# Design review: an antibody Fv against a DUF4332 domain

The binder covers a mostly helical surface, with an adjoining loop, on a DUF4332 domain-containing protein from a candidate division KSB1 bacterium. Exposed hydrophobic side chains lie among charged and polar ones across this patch.

Target sequence: MIMSKEPYHELINLGLGKRYAELLKATGVASVPELAERHPENLHLCLVVTNEEKKLVRKLPTLSKVAAWVEQARNSLTA

Starting Fv: VH: EVKLLESGPGLVAPSESLSITCTISGFSITSNYVSWIRQPPGKGLEWLGVILDNGFTAFNSLFKSRLSITRDNSKSQVFLEMDSLQTDDTAMYYCAKENLLKGESYWGQGTSVTVSS VL: EIVMTQSPKFMSTSIGDRVNITCKATQNVEDELTWYQQKPGQSPQALIFLATSRATGVPARFTGSGSGTDFTLTINNVKSEDLADYFCLQTFGIQRTFGSGTKLEIK

Binder residues carry H: for the heavy chain or L: for the light chain, and target residues have no prefix. Numbering is sequential along each chain.

At the start, H:Y33 lies against E41, N42 and L45, with H:D53 nearby at R38 and N42. H:L101 covers P40, E41, L63 and A67, while the light chain meets L45, V48, E52, T62 and L63.

Structures and outcomes alike are computed rather than measured, with each verdict reflecting how a structure predictor rates the interface. Every mutant is built on and compared with the incumbent, the best design so far.

## 1. H:N54→D + L:E32→S

The modelled interface deteriorates with this pair. In the incumbent, H:N54 in CDR-H2 only grazes C46, whereas L:E32 in CDR-L1 rests against L63 and hydrogen-bonds to its backbone. Serine may be too small to keep that packing, but the mutant has no reliable pose, and the new aspartate could also be responsible.

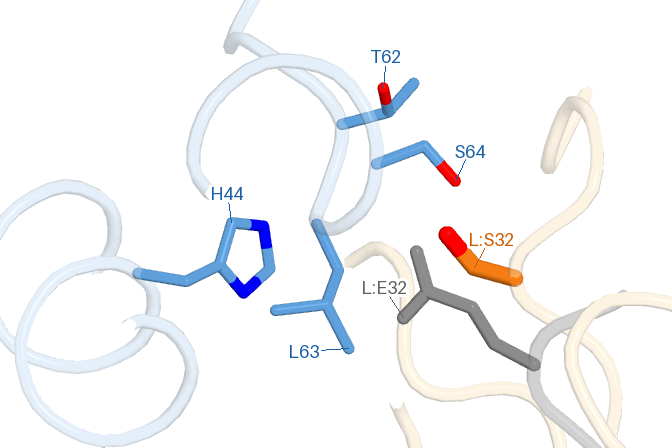
L:E32→S near H44, T62, L63 and S64, with the old side chain gray, the new one orange and target residues blue. Here and below, any dashes link polar atoms that lie close in one sampled model; the text counts only contacts that most of the models share.

## 2. H:D53→P

Proline here makes the modelled interface worse. The CDR-H2 aspartate forms a salt bridge with R38 and both touches and hydrogen-bonds to N42. Proline lacks the carboxylate and restricts the backbone. Either could explain the loss, though the mutant cannot be placed with confidence.

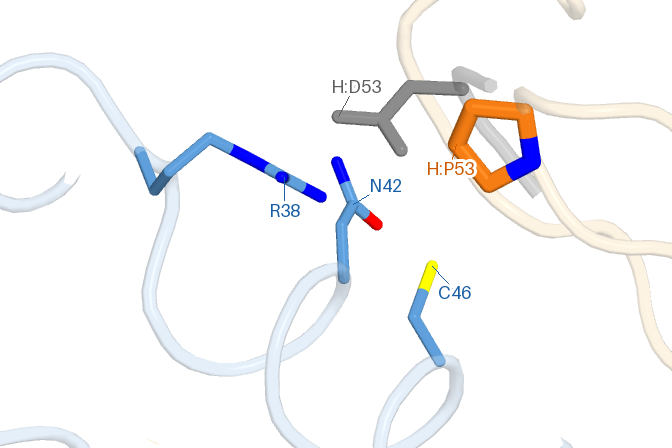
H:D53→P with R38, N42 and C46.

## 3. H:Y33→R + H:L52→N

Together these swaps degrade the modelled interface. H:Y33 in CDR-H1 and H:L52 in CDR-H2 both lean on L45, and the leucine also covers C46. The new pose is uncertain, but charged and polar replacements plausibly suit this hydrophobic spot poorly.

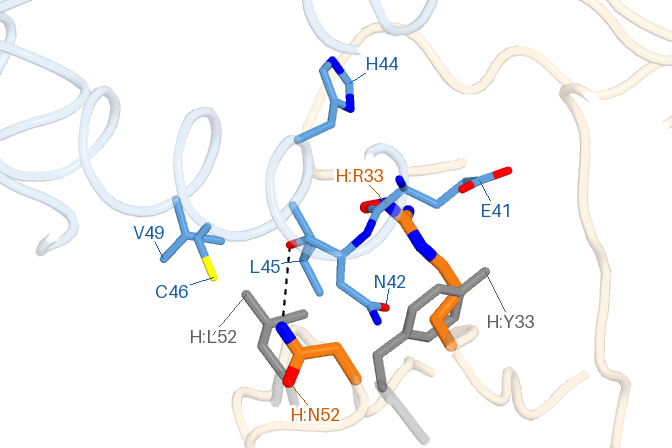
H:Y33→R + H:L52→N among E41, N42, H44, L45, C46 and V49.

## 4. H:L101→F + L:R96→K

The result is a poorer modelled interface. H:L101 in CDR-H3 nestles among P40, E41, L63 and A67, and L:R96 in CDR-L3 lies against L45. A rigid ring may crowd the first site, or lysine may cover the second less well. No dependable pose emerges to separate these possibilities.

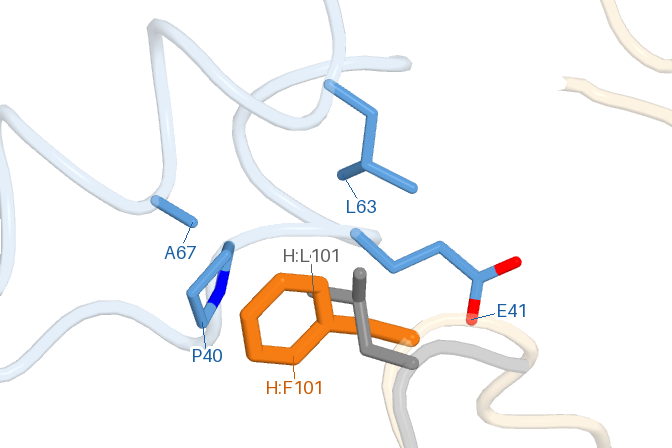
H:L101→F beside P40, E41, L63 and A67.

## 5. L:E32→F

With this single swap, the modelled interface deteriorates. Phenylalanine cannot reproduce the glutamate's hydrogen bond to the L63 backbone, and it adds considerable bulk. Its placement is unresolved, so a poor fit against the target's backbone remains an inference.

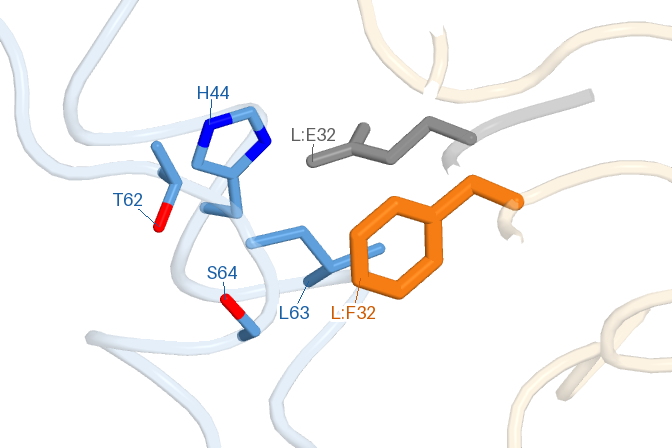
L:E32→F near H44, T62, L63 and S64.

## 6. H:Y33→M

The modelled interface is about the same, so the incumbent stays. Methionine keeps the packing against E41 and N42 and the backbone hydrogen bond to N42, but gives up the bond to E41 and the contact with L45. H:V50 now touches L45, perhaps compensating. Nearby, H:S31 loses its backbone bond to N42, and H:D53 trades its hydrogen bond to N42 for one through its backbone.

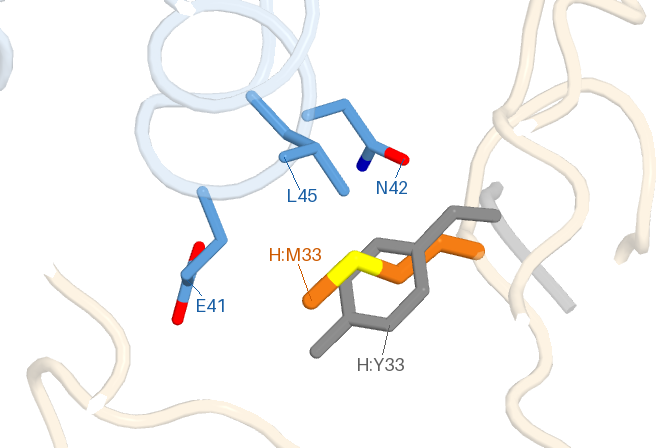
H:Y33→M with E41, N42 and L45.

## 7. L:S53→N

This swap leaves the modelled interface essentially unchanged and is not kept. Neither serine nor asparagine makes a lasting target contact from this CDR-L2 position, which fits the neutral result.

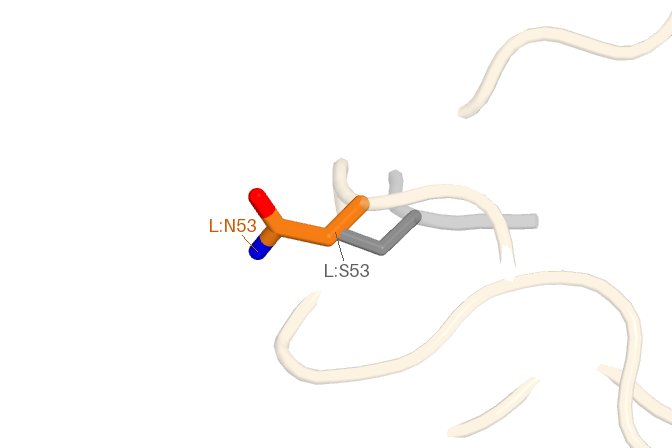
L:S53→N, with no target residue close enough to draw.

## 8. H:S31→T + L:E32→T

The modelled interface holds level, and neither swap is retained. H:T31 in CDR-H1 only brushes H39 and N42, without the serine's backbone bond to N42, and H:D53 also loses its hydrogen bond there. L:T32 still sits against L63 but no longer bonds to its backbone. That bond therefore looks dispensable, at least while the packing survives.

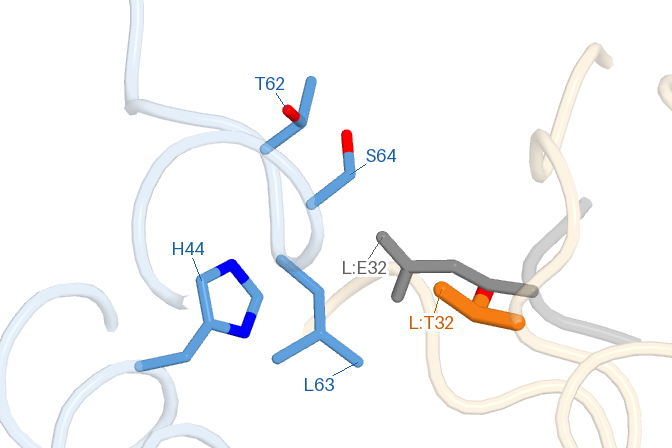
L:E32→T near H44, T62, L63 and S64.

## 9. H:Y33→M + H:D53→Y

This combination worsens the modelled interface. Methionine alone is neutral in mutant 6, so suspicion falls on H:Y53 or on the pairing. No trustworthy pose is available, but tyrosine removes the charge that pairs with R38 and puts a large ring in a small residue's place.

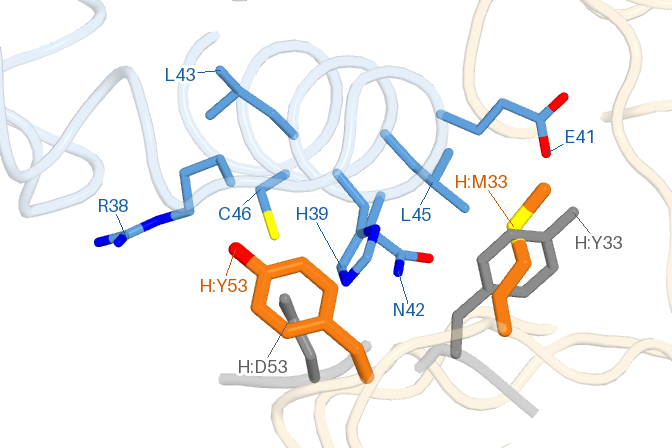
H:Y33→M + H:D53→Y among R38, H39, E41, N42, L43, L45 and C46.

## 10. H:L101→Y + L:R96→N

The modelled interface deteriorates. As in mutant 4, a ring replaces the leucine facing P40, L63 and A67, the arginine beside L45 is removed, and the pose becomes uncertain. Because both positions change together each time, neither can be blamed alone.

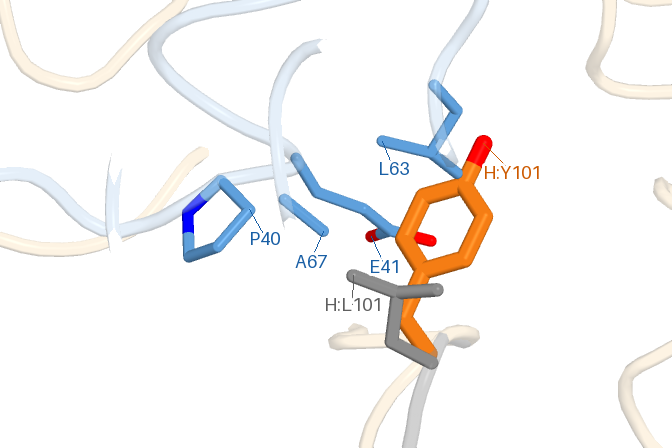
H:L101→Y laid onto the earlier design's pose, with P40, E41, L63 and A67.

## 11. H:S31→G + L:R96→S

These swaps set the modelled interface back. Glycine could in principle keep the backbone bond to N42 but may loosen CDR-H1, while serine probably cannot reach L45 as arginine does. The prediction settles on no clear pose. This is the third loss involving L:R96, although always alongside another swap.

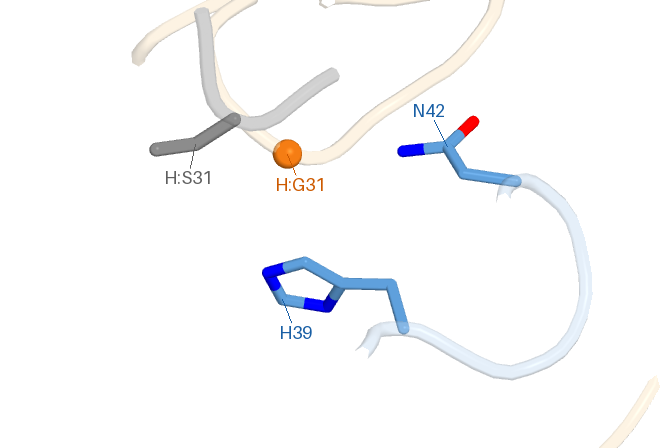
H:S31→G beside H39 and N42.

## 12. H:N32→Q + H:Y33→F

Little changes in the modelled interface, and the incumbent stands. H:Q32 remains peripheral, skimming H39 as well as N42. H:F33 preserves the tyrosine's contacts with E41, N42 and L45, except for the hydrogen bond to E41. Together with mutant 6, this suggests that hydrophobic packing matters more here than the hydroxyl.

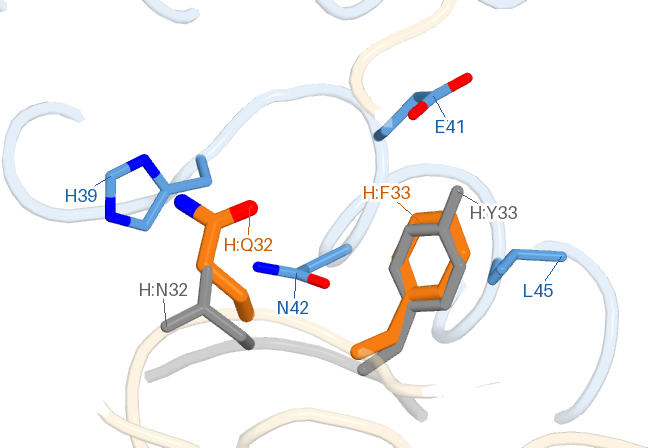
H:N32→Q + H:Y33→F with H39, E41, N42 and L45.

## 13. L:I94→M

The modelled interface rates about the same, so methionine is not adopted. From CDR-L3 it keeps the isoleucine's contacts with V48 and E52 and extends to V49, while H:D53 loses its hydrogen bond to N42. The extra reach brings no evident net benefit.

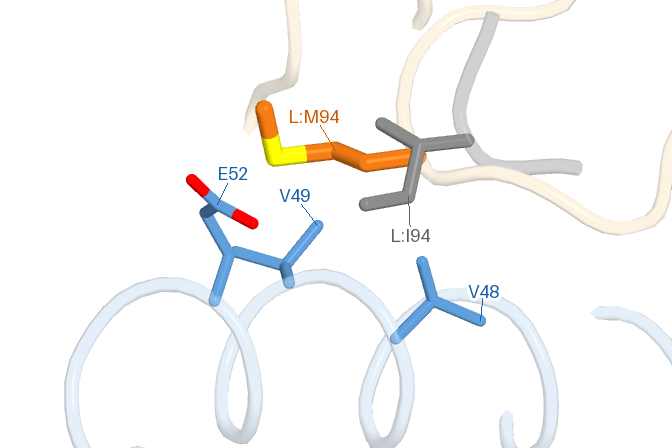
L:I94→M beside V48, V49 and E52.

## 14. H:F56→R + H:A58→L

The modelled interface improves greatly, and this mutant becomes the incumbent. Of the old CDR-H2 residues, H:F56 makes no stable contact and H:A58 scarcely reaches V49. Both replacements pack against V49, and H:R56 adds a hydrogen bond to T50 and a salt bridge with E53.

Arginine's long aliphatic stem and charged tip seem well matched to a valine beside an acid, and leucine plausibly fills space that alanine leaves open. Neither swap is tested alone, so the credit belongs to the pair. Elsewhere, L:E32 gains a bond to the S64 backbone, H:Y33 loses its backbone bond to N42, and H:L100 stops packing against E41.

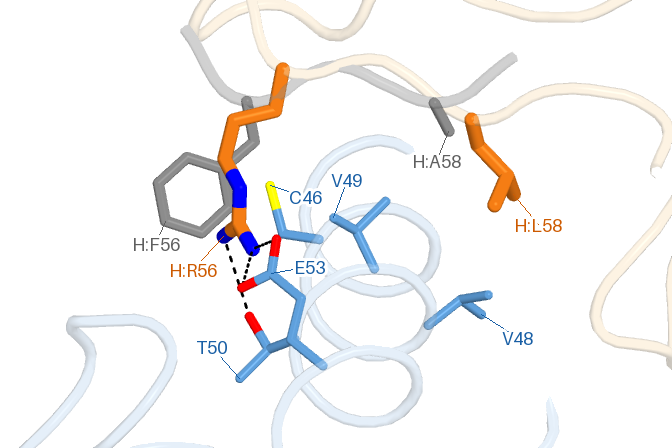
H:F56→R + H:A58→L with C46, V48, V49, T50 and E53.

## 15. L:T91→S + L:F92→Y

The modelled interface improves, and both swaps carry forward. Their own contacts from CDR-L3 do not explain why: L:S91 still only grazes H44, and L:Y92 rests on T62 as phenylalanine does. The visible change is at L:E32, which gains a hydrogen bond to S64 and loses the one to the L63 backbone, so the effect may be indirect.

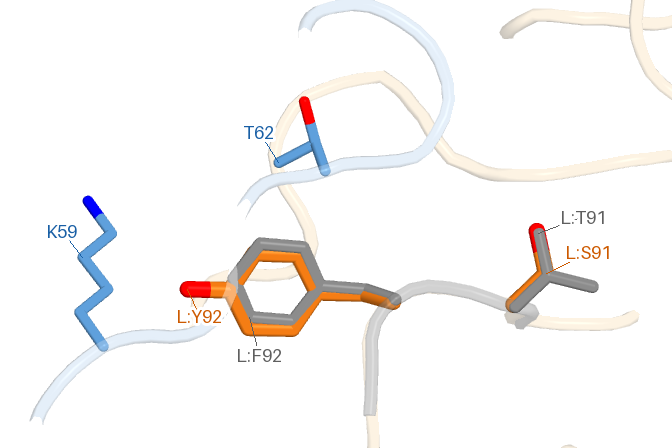
L:T91→S + L:F92→Y near K59 and T62.

## 16. L:I94→A

Alanine improves the modelled interface and joins the incumbent. It keeps contact with E52 but lets go of V48. L:Y92 now lies against L60 and hydrogen-bonds to its backbone, L:E32 returns from S64 to the L63 backbone, and H:L101 no longer packs against E41. The smaller side chain may let CDR-L3 settle toward the target's loop in a way that isoleucine and methionine do not, although methionine is tested only in the starting design.

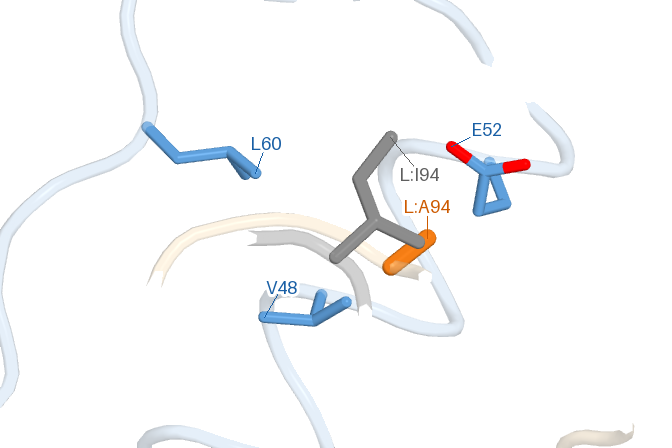
L:I94→A with V48, E52 and L60.

## The resulting design

Mutant 16 is the best overall, with a modelled interface far better than the start's. It carries H:F56→R + H:A58→L + L:T91→S + L:F92→Y + L:I94→A.

Final Fv: VH: EVKLLESGPGLVAPSESLSITCTISGFSITSNYVSWIRQPPGKGLEWLGVILDNGRTLFNSLFKSRLSITRDNSKSQVFLEMDSLQTDDTAMYYCAKENLLKGESYWGQGTSVTVSS VL: EIVMTQSPKFMSTSIGDRVNITCKATQNVEDELTWYQQKPGQSPQALIFLATSRATGVPARFTGSGSGTDFTLTINNVKSEDLADYFCLQSYGAQRTFGSGTKLEIK

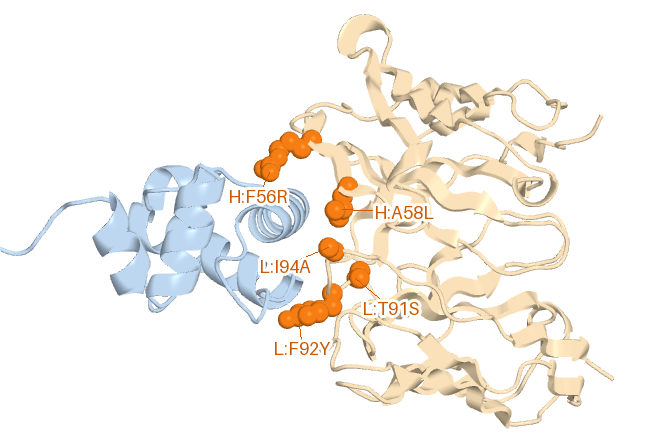
The whole final complex, with the target pale blue, the binder pale orange and side chains that differ from the start as orange spheres.

## What this target wants from a binder

The predictions favor a CDR-H2 that covers V49 and reaches T50 and E53, as H:R56 and H:L58 do together. They also favor hydrophobic side chains over the neighboring surface: H:L52 at L45, C46 and V49, H:L101 at P40, L63 and A67, and H:Y33 at E41 and L45. Phenylalanine or methionine can stand in for that tyrosine.

On the light chain, the preferred arrangement is a small L:A94 alongside L:S91 and L:Y92, with the tyrosine engaging L60. Acidic CDR-L1 residues complete the final model: L:E30 pairs with K59, L:D31 bonds to S64, and L:E32 contacts T62 and L63.

The predictions disfavor proline at H:D53, probably tyrosine there too, and phenylalanine at L:E32. Paired swaps give less specific warnings against polar replacements for H:Y33 and H:L52, aromatic rings at H:L101, and removal of L:R96.